Mutating an antibody against a bacterial nucleotidyl transferase domain

The surface this antibody covered was made of two helical stretches and the short loop after the second. It mixed hydrophobic side chains with polar and charged ones, and it belonged to a bacterial polymerase nucleotidyl transferase domain-containing protein.

Target sequence: MNKSEIIEILKTLKPQYQQEGMNIVGLFGSFARGEEKSDSDVDIVYEIEKGKTFSMFKYLKYLADLEKSLQHKVDLVRAETIKTDLKPYIYKDMIYV

Starting antibody Fv: VH: QVQLTESGPGLVAPSQSLSITCTVSGFSLTSQDVHWVRQPPGKGLEWLVVIRRGGGKYYNSALKSRLSISKDNSKSQVFLKMNSLQTDDTAMYYCARGAPPDYWGQGTTLTVSS VL: DIELTQSPATLSVTPGDSVSLSCRASQSVYAYLHWYQQKSHESPRLLIKYAKIRASGIPSRFSGSGSGTDFTLSINSVETEDFGMYFCQQTYSDVETFGGGTKLEIK

The two are predicted to dock like this:
């Protein structure tokens, strides 16, 4: 599975996640750069809609759903919690969904 | 190349148990889900069970009491067991990988006959 | 369990015709609906995943549409190799299901 296939799946799933208050923002990391290996994680940035509750149960459910759909380990990174010194590295190569 | 190959007993008597093995190559069982799906002669596809890449197991609701699934990641094998076979369990049995399943084995025929 | 109802059960057409096959879910499966082709004596072949994404190597005459409960597989200009069975599958639930199938046959 390459970045084009991942992006197509994420775009298809994005509306239903958005209804639950989770906005998929983009793909970053080795898949976004085309440098992935067979055991590479799929690195995804997401954000939470203001005023919505987002429980650990919802997080784990969406993580499991994404890992099922992509058949890879997924690293979900919340945009609001990205450390300032990491922002240039994450956003530099990010492919927005 | 991704391959899945089913192997099973072919013919069994009613009330006995089915044991069939899916041997995979070209991918790791720790990276992909594997499903079992059956098809009675001249009929449609019936999903039986999945074992997730992380080990989670989910079963067809009507058959759950008779089904079990396991895998050996190091041997690249997935095992299906079905108890209390009846003649209407006669079918082609497939294993398939992915979500949704994108690679399928050629299937193995099970005939349940007295 | 989520039931998938495919219609029609049989569709008789002439090569070159364009056709649509229906799959209806008993409850919303969102975009988690997939389409398979099965020719006589062969294993199923994934055609369309996530309602509208063609699988690798699938000709562009195959397309999918729909979301929620109503889904359509379209074949533009049917070719002789397209005759066979077509199944839909939902993977929204952890308990997955297939539809009963539509037979596409030569008129």
């Amino acid at each position: 599975m390459n970045k084009s296939e991942i992006i197509e799946i994420l775009k298809t799933l994005k509306p239903q996640y958005q209804q639950e208050g989770m906005n998929i923002v983009g793909l970053f990391g080795s898949f976004a750069r085309g440098e992935e290996k067979s055991d590479s994680d799929v690195d995804i940035v997401y954000e939470i809609e203001k005023g919505k509750t987002f429980s650990m149960f919802k997080y784990l459910k969406y993580l499991a759903d994404l890992e099922k759909s992509l058949q890879h380990k997924v690293d979900l990174v919340r945009a609001e919690t990205i450390k300032t010194d990491l922002k240039p590295y994450i956003y530099k190569d990010m492919i927005y969904v | 190349q991704v391959q899945l190959t089913e192997s099973g007993p072919g013919l069994v008597a009613p009330s006995q148990s089915l044991s069939i093995t899916c041997t995979v190559s070209g991918f790791s069982l720790t990276s992909q889900d594997v499903h079992w799906v059956r098809q009675p002669p001249g009929k449609g596809l019936e999903w039986l069970v999945v074992i997730r890449r992380g080990g989670g197991k989910y079963y067809n609701s009507a058959l759950k009491s008779r089904l079990s699934i396991s895998k050996d990641n190091s041997k690249s094998q997935v095992f299906l067991k079905m108890n209390s076979l009846q003649t209407d369990d006669t079918a082609m049995y497939y294993c398939a990988r992915g979500a949704p399943p994108d690679y399928w084995g050629q299937g193995t025929t099970l005939t349940v006959s007295s | 369990d989520i039931e998938l109802t495919q219609s029609p059960a049989t569709l008789s057409v002439t090569p070159g015709d364009s056709v649509s096959l229906s799959c209806r879910a008993s409850q919303s499966v969102y975009a988690y609906l997939h389409w398979y082709q099965q020719k006589s004596h062969e294993s199923p072949r994934l055609l369309i995943k996530y309602a509208k994404i063609r699988a690798s190597g699938i000709p562009s005459r195959f397309s999918g549409s729909g979301s929620g409960t109503d889904f359509t597989l379209s074949i533009n200009s049917v070719e002789t190799e397209d005759f066979g069975m077509y199944f839909c599958q939902q993977t929204y639930s952890d308990v997955e299901t297939f539809g009963g199938g539509t037979k596409l046959e030569i008129k």

All structures and binding effects described here were predicted by a model, and none is an experimental result. Numbering runs sequentially along each chain, without an antibody scheme.

At the start, the light chain lay across the target's helices, meeting Glu8, Ile9, Leu13 and Gln16 on one and Lys68 and Ser69 on the other. The heavy chain reached target Lys68 and the loop residues Gln71 and His72. Each round was compared with the parent, the best design up to that point.

Round 1 combined heavy-chain p.Ser31Arg and p.Gly98Asp, replacing small residues that only grazed target Gln71. The pair was expected to reduce affinity sharply. The model could not place the variant reliably. Added bulk or charge beside the target loop may have been responsible, but the two mutations could not be separated.

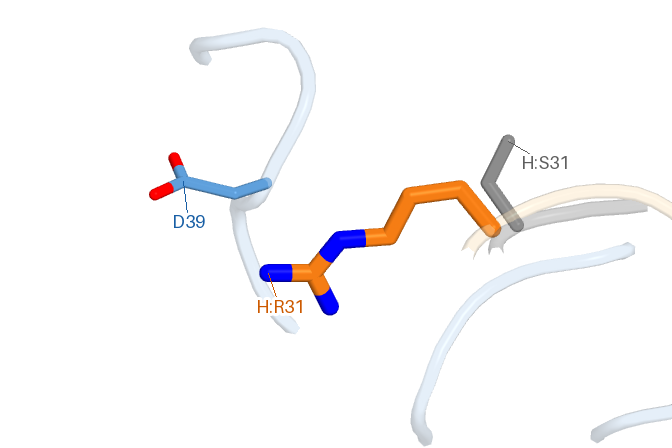
Heavy-chain p.Ser31Arg with target Asp39, in the close-up colours of gray for the old side chain, orange for the new and blue for the target. Only one of the repeated predictions is pictured each time, with dashes for its possible hydrogen bonds; some don't hold up in repeat predictions, and the text doesn't count them.

Round 2 brought heavy-chain p.Gln32Lys and p.Pro101Leu. Gln32 had brushed target Gln71, while Pro101 had no lasting contact. Affinity was expected to fall, and the binding position became uncertain. Proline restrains a backbone, so its loss could have loosened CDR-H3, though the new lysine was also a suspect.

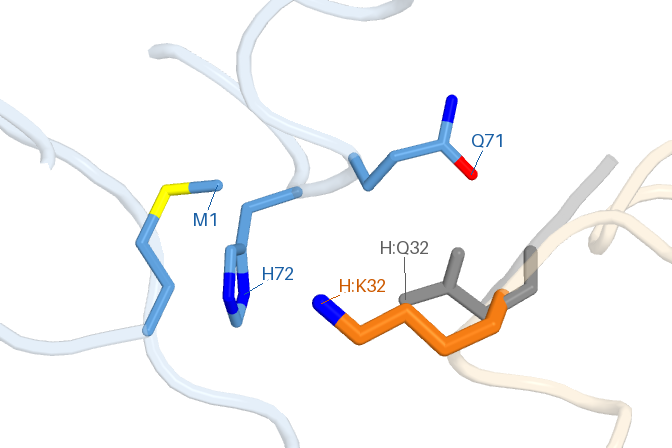
Heavy-chain p.Gln32Lys with target Met1, Gln71 and His72.

In round 3, light-chain p.Tyr92Gln replaced a CDR-L3 ring that made faint contact with target Lys68. This was expected to enhance affinity, and the variant became the parent. Gln92 skimmed target Lys61 and Lys68. A flexible polar amide may have suited those lysines, but such light contacts did not explain the gain.

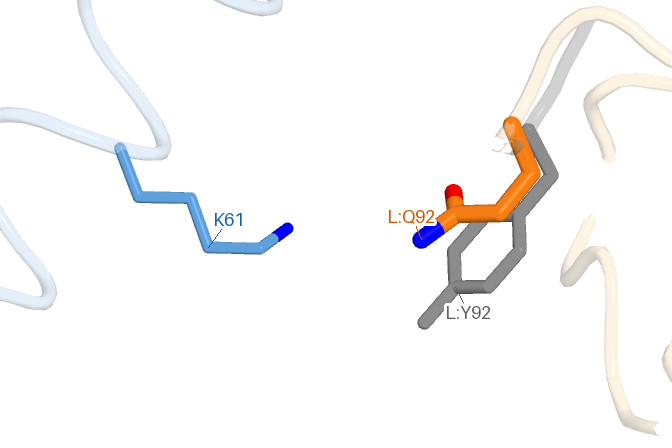
Light-chain p.Tyr92Gln with target Lys61.

Round 4 paired heavy-chain p.Asp33Phe with light-chain p.Tyr50Pro. Asp33 had hydrogen-bonded to target Gln71 through both backbone and side chain. Tyr50 had rested against target Ile9 and Ser69 and hydrogen-bonded to the Ser69 backbone. Together they were expected to reduce affinity greatly, and no dependable complex emerged. Phenylalanine cannot make aspartate's side-chain bond, and proline offers neither tyrosine's reach nor its hydroxyl, so either could have done the damage.

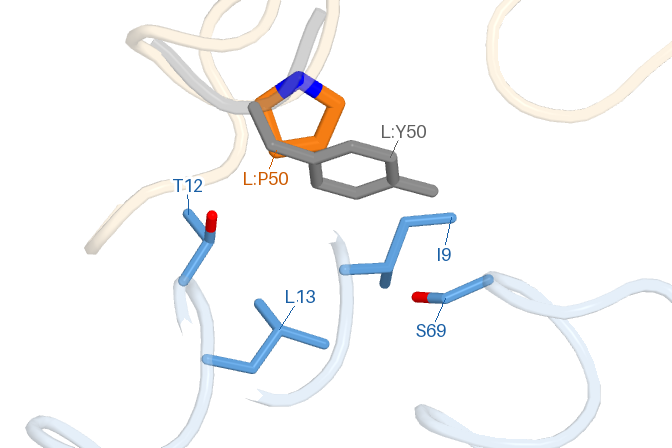
Light-chain p.Tyr50Pro, overlaid on the parent's pose, with target Ile9, Thr12, Leu13 and Ser69.

Heavy-chain p.Arg52Gly and light-chain p.Tyr50Arg made up round 5. Arg52 had leaned on target Lys68 despite their shared positive charge, and Tyr50 had bridged target Ile9 and Ser69. A large drop in affinity was expected, with the binding mode unresolved. Any relief from charge repulsion may have been outweighed by lost packing, or by placing a charge against hydrophobic target Ile9.

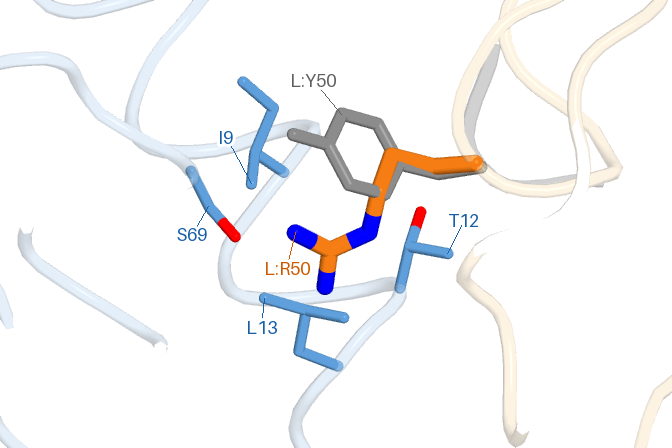
Light-chain p.Tyr50Arg, superimposed on the parent's pose, with target Ile9, Thr12, Leu13 and Ser69.

Round 6 tried heavy-chain p.Gln32His alone. In this parent, Gln32 sat against target Gln71. Affinity was expected to stay about the same, and the mutation was not kept. His32 made the same contact, suggesting that the glutamine amide was not essential.

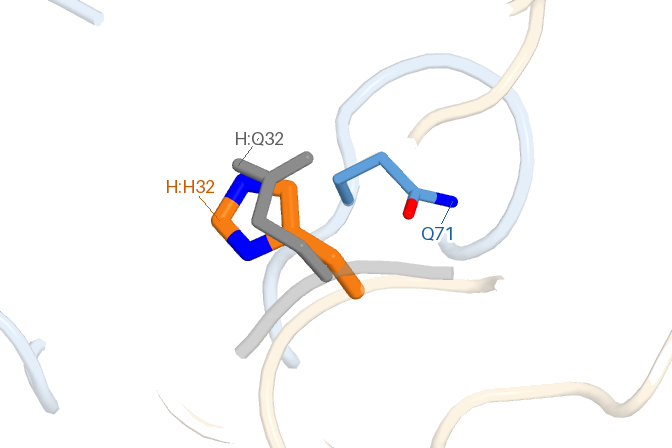
Heavy-chain p.Gln32His with target Gln71.

Round 7 joined heavy-chain p.Arg53Lys to light-chain p.Asp94Tyr. Arg53 had lain along target Gln71 and His72, hydrogen-bonding to the His72 backbone, and Asp94 had formed a salt bridge with target Lys68. The combination was expected to reduce affinity severely and gave no trustworthy pose. Lysine keeps the charge but lacks arginine's flat, multi-donor tip, and tyrosine cannot form the salt bridge. Either loss may have mattered.

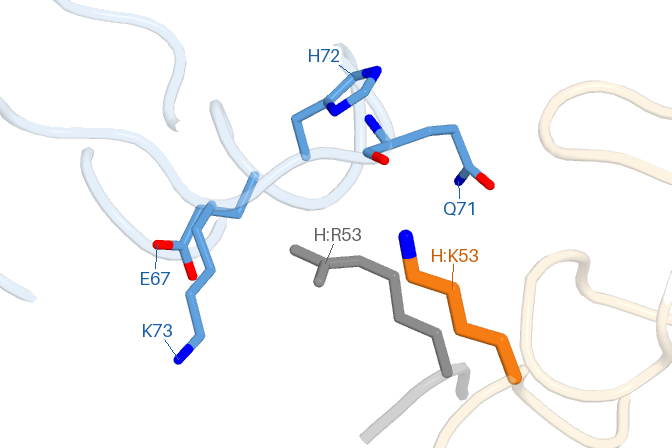
Heavy-chain p.Arg53Lys with target Glu67, Gln71, His72 and Lys73.

The sole mutation in round 8 was light-chain p.Tyr50Glu, at the ring spanning target Ile9 and Ser69. It was expected to reduce affinity substantially, and the model settled on no clear arrangement. This time the loss could be traced to position 50. A carboxylate probably made a poor neighbour for the target's isoleucine, and it could not donate a hydrogen bond to a backbone carbonyl.

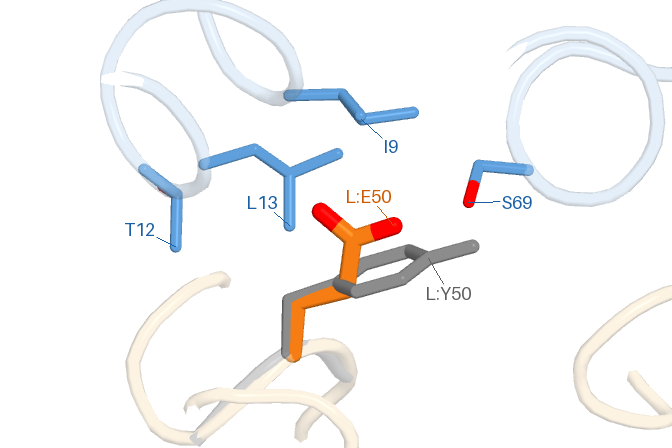
Light-chain p.Tyr50Glu, laid onto the parent's pose, with target Ile9, Thr12, Leu13 and Ser69.

Round 9 put asparagine into both chains, with heavy-chain p.Gln32Asn at the contact with target Gln71 and light-chain p.Tyr50Asn at the contact with target Ile9 and Ser69. Much weaker affinity was expected, and the docking was unreliable. Both side chains became shorter. The result fitted a need for a ring at light-chain position 50, although the heavy-chain mutation could have contributed.

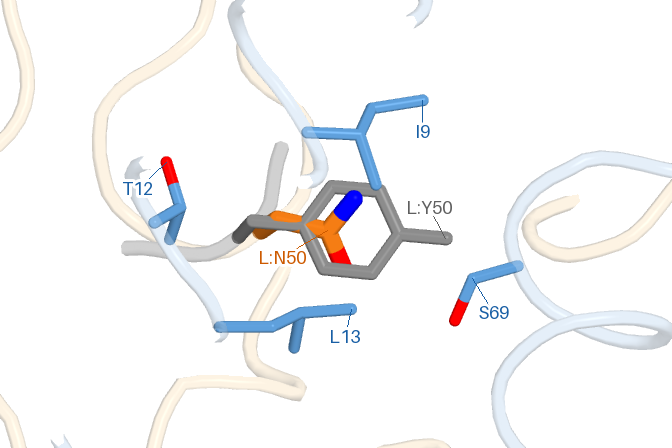
Light-chain p.Tyr50Asn with target Ile9, Thr12, Leu13 and Ser69.

Round 10 introduced heavy-chain p.Gln32Leu and p.Gly98Asn. Gln32 had lain against target Gln71, which Gly98 did not steadily reach in this parent. The pair was expected to enhance affinity, and both were carried forward. Leu32 kept the Gln71 contact and Asn98 just reached that residue, while heavy-chain Ala99 lost its contact with target Lys68. A closer fit around Gln71 may have helped, but neither mutation could be credited alone.

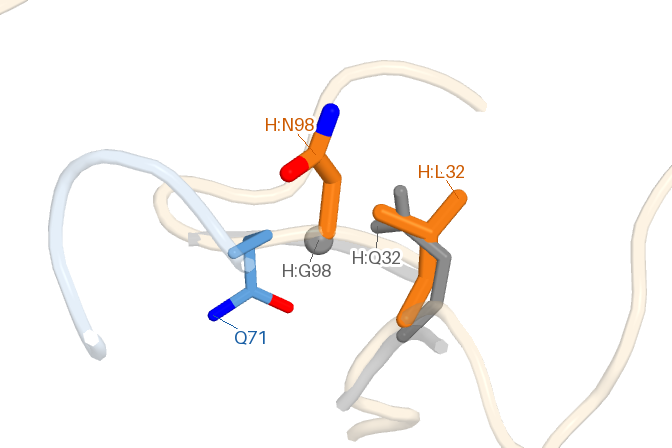
Heavy-chain p.Gln32Leu and p.Gly98Asn with target Gln71.

In round 11, light-chain p.Ala31Ser altered a residue whose backbone hydrogen-bonded to target Gln16. No appreciable change in affinity was expected, so alanine stayed. Ser31 made the same bond, which presumably had no use for the added hydroxyl.

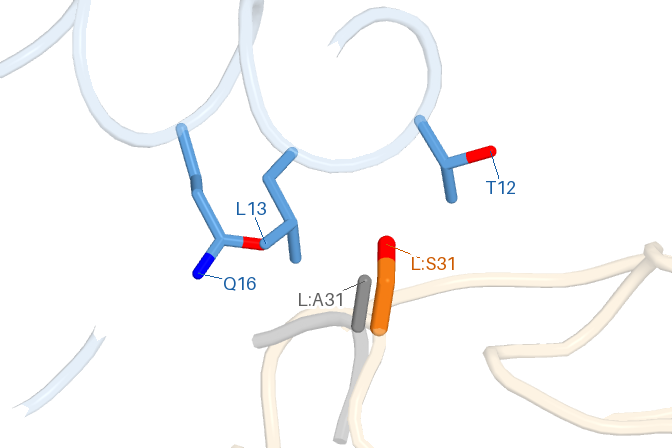
Light-chain p.Ala31Ser with target Thr12, Leu13 and Gln16.

Round 12 tested light-chain p.Tyr32Ser. The tyrosine had covered target Leu13 and Gln16 and hydrogen-bonded to Gln16 and Tyr17. Expected affinity was roughly unchanged, and the parent was retained. Ser32 had no persistent target contact, and light-chain Tyr50 lost its bond to the target Ser69 backbone, while heavy-chain Asp33 gained packing against target Gln71. The contacts did not readily explain this tolerance, a reminder that a well-connected residue can be dispensable.

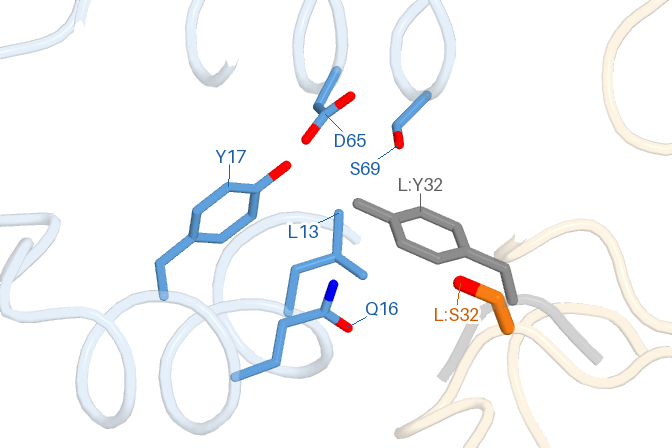
Light-chain p.Tyr32Ser with target Leu13, Gln16, Tyr17, Asp65 and Ser69.

Heavy-chain p.Ala99Arg, in round 13, changed a CDR-H3 residue nestled against target Gln71. It was expected to reduce affinity markedly, and the antibody could no longer be positioned with confidence. A space suited to a methyl group probably could not take arginine, whose charge may also have been unwelcome near target Lys68.

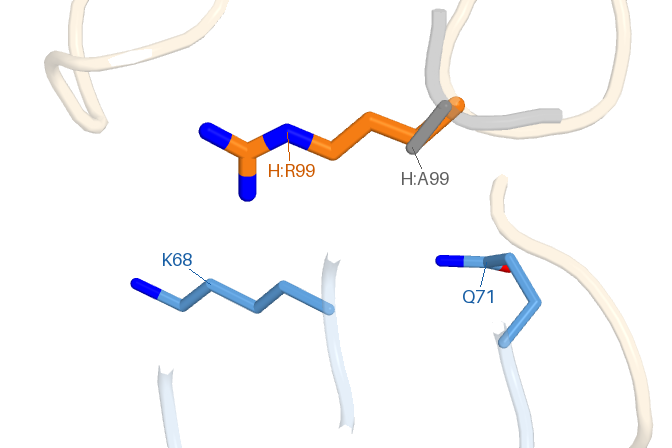
Heavy-chain p.Ala99Arg with target Lys68 and Gln71.

Round 14 exchanged isomers with heavy-chain p.Leu32Ile, where leucine had rested on target Gln71. The expected loss of affinity was large, and the pose was left in doubt. Isoleucine branches right next to the backbone, unlike the glutamine, histidine and leucine accommodated here, so it may have crowded its neighbours or distorted CDR-H1.

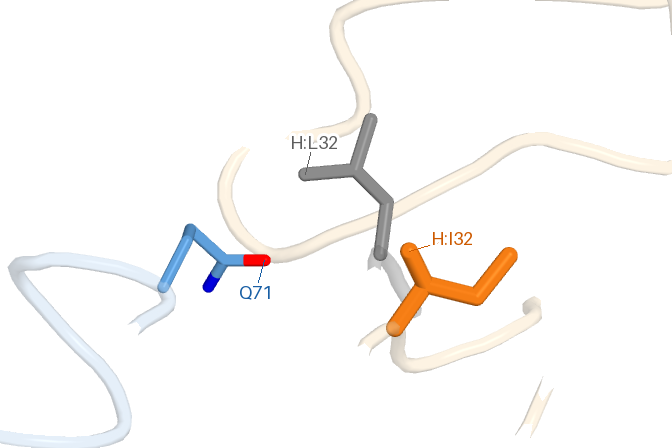
Heavy-chain p.Leu32Ile with target Gln71.

Round 15 combined light-chain p.Tyr30Gln and p.Tyr50Phe. Tyr30 had leaned on target Gln16, and Tyr50 had contacted target Ile9 and Ser69, with a hydrogen bond to the Ser69 backbone. These mutations were expected to enhance affinity greatly, and the variant became the parent. Gln30 still met Gln16, and Phe50 kept the packing without the hydrogen bond. The ring thus seemed to matter more than its hydroxyl, although the gain could have come from either position.

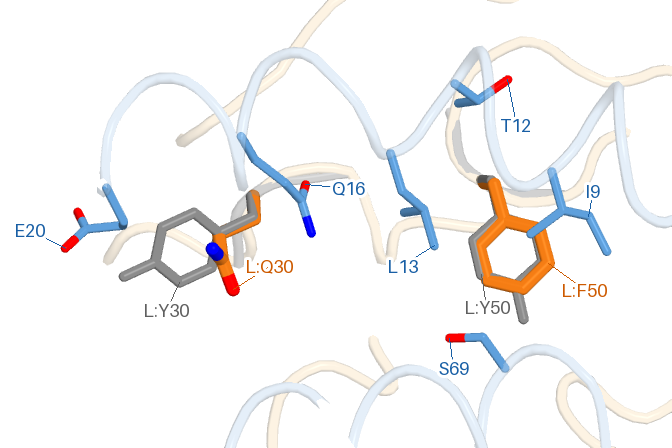
Light-chain p.Tyr50Phe and p.Tyr30Gln with target Ile9, Thr12, Leu13, Gln16, Glu20 and Ser69.

Round 16 made heavy-chain p.Asp33Glu and p.Asn98Asp. Asp33 had held target Gln71 with backbone and side-chain hydrogen bonds, and Asn98 had grazed it. The pair was expected to reduce affinity and was dropped. Glu33 kept the bonds and added packing, and Asp98 still brushed Gln71, so the contacts did not account for the decline. The longer side chain or the extra negative charge may have carried a cost.

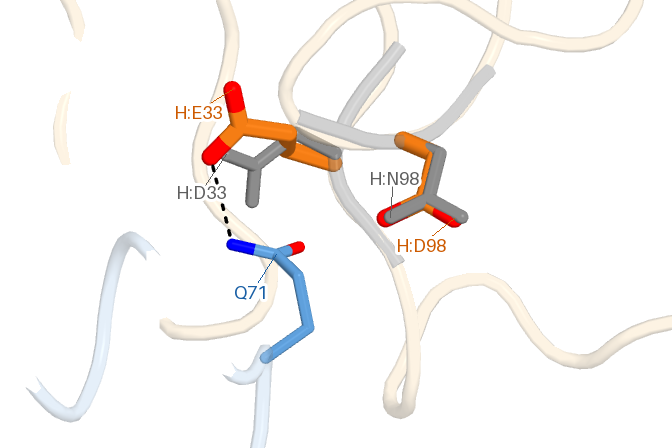
Heavy-chain p.Asp33Glu and p.Asn98Asp with target Gln71.

The best design overall came from round 15. It carried heavy-chain p.Gln32Leu and p.Gly98Asn and light-chain p.Tyr30Gln, p.Tyr50Phe and p.Tyr92Gln. Its interface was confidently modelled, and its predicted affinity was far above that of the starting antibody.

Final antibody Fv: VH: QVQLTESGPGLVAPSQSLSITCTVSGFSLTSLDVHWVRQPPGKGLEWLVVIRRGGGKYYNSALKSRLSISKDNSKSQVFLKMNSLQTDDTAMYYCARNAPPDYWGQGTTLTVSS VL: DIELTQSPATLSVTPGDSVSLSCRASQSVQAYLHWYQQKSHESPRLLIKFAKIRASGIPSRFSGSGSGTDFTLSINSVETEDFGMYFCQQTQSDVETFGGGTKLEIK

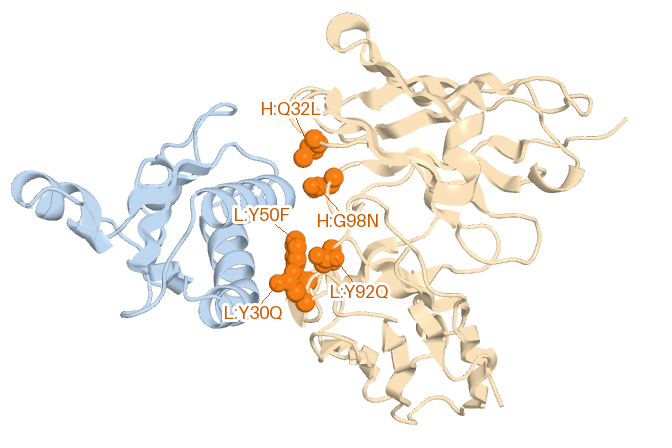
The whole final complex, with the target in pale blue, the antibody in pale orange and the side chains that differ from the start as orange spheres.

On the target's helices, the predictions favored an aromatic ring at light-chain position 50, against target Ile9 and Ser69, with no need for a hydroxyl. Light-chain Lys52 and Ile53 extended that contact to target Thr12. Light-chain positions 31 and 32 accepted serine, and the best design had glutamine at light-chain positions 30 and 92. Target Lys68 was held by the light-chain Thr91 backbone and a salt bridge from light-chain Asp94.

At the target's loop, the predictions favored a close fit around Gln71, with heavy-chain Leu32 and Asn98 as a pair and a small residue at heavy-chain position 99. Heavy-chain Asp33 and Arg53 supplied hydrogen bonds to target Gln71 and His72. They looked worth keeping, as did heavy-chain Arg52 and light-chain Asp94, though these were only ever replaced alongside another mutation.

The clearest things to avoid, each predicted to be costly on its own, were glutamate at light-chain position 50, isoleucine at heavy-chain position 32 and arginine at heavy-chain position 99. Paired mutations also cast doubt on other non-aromatic residues at light-chain position 50 and on aspartate at heavy-chain position 98.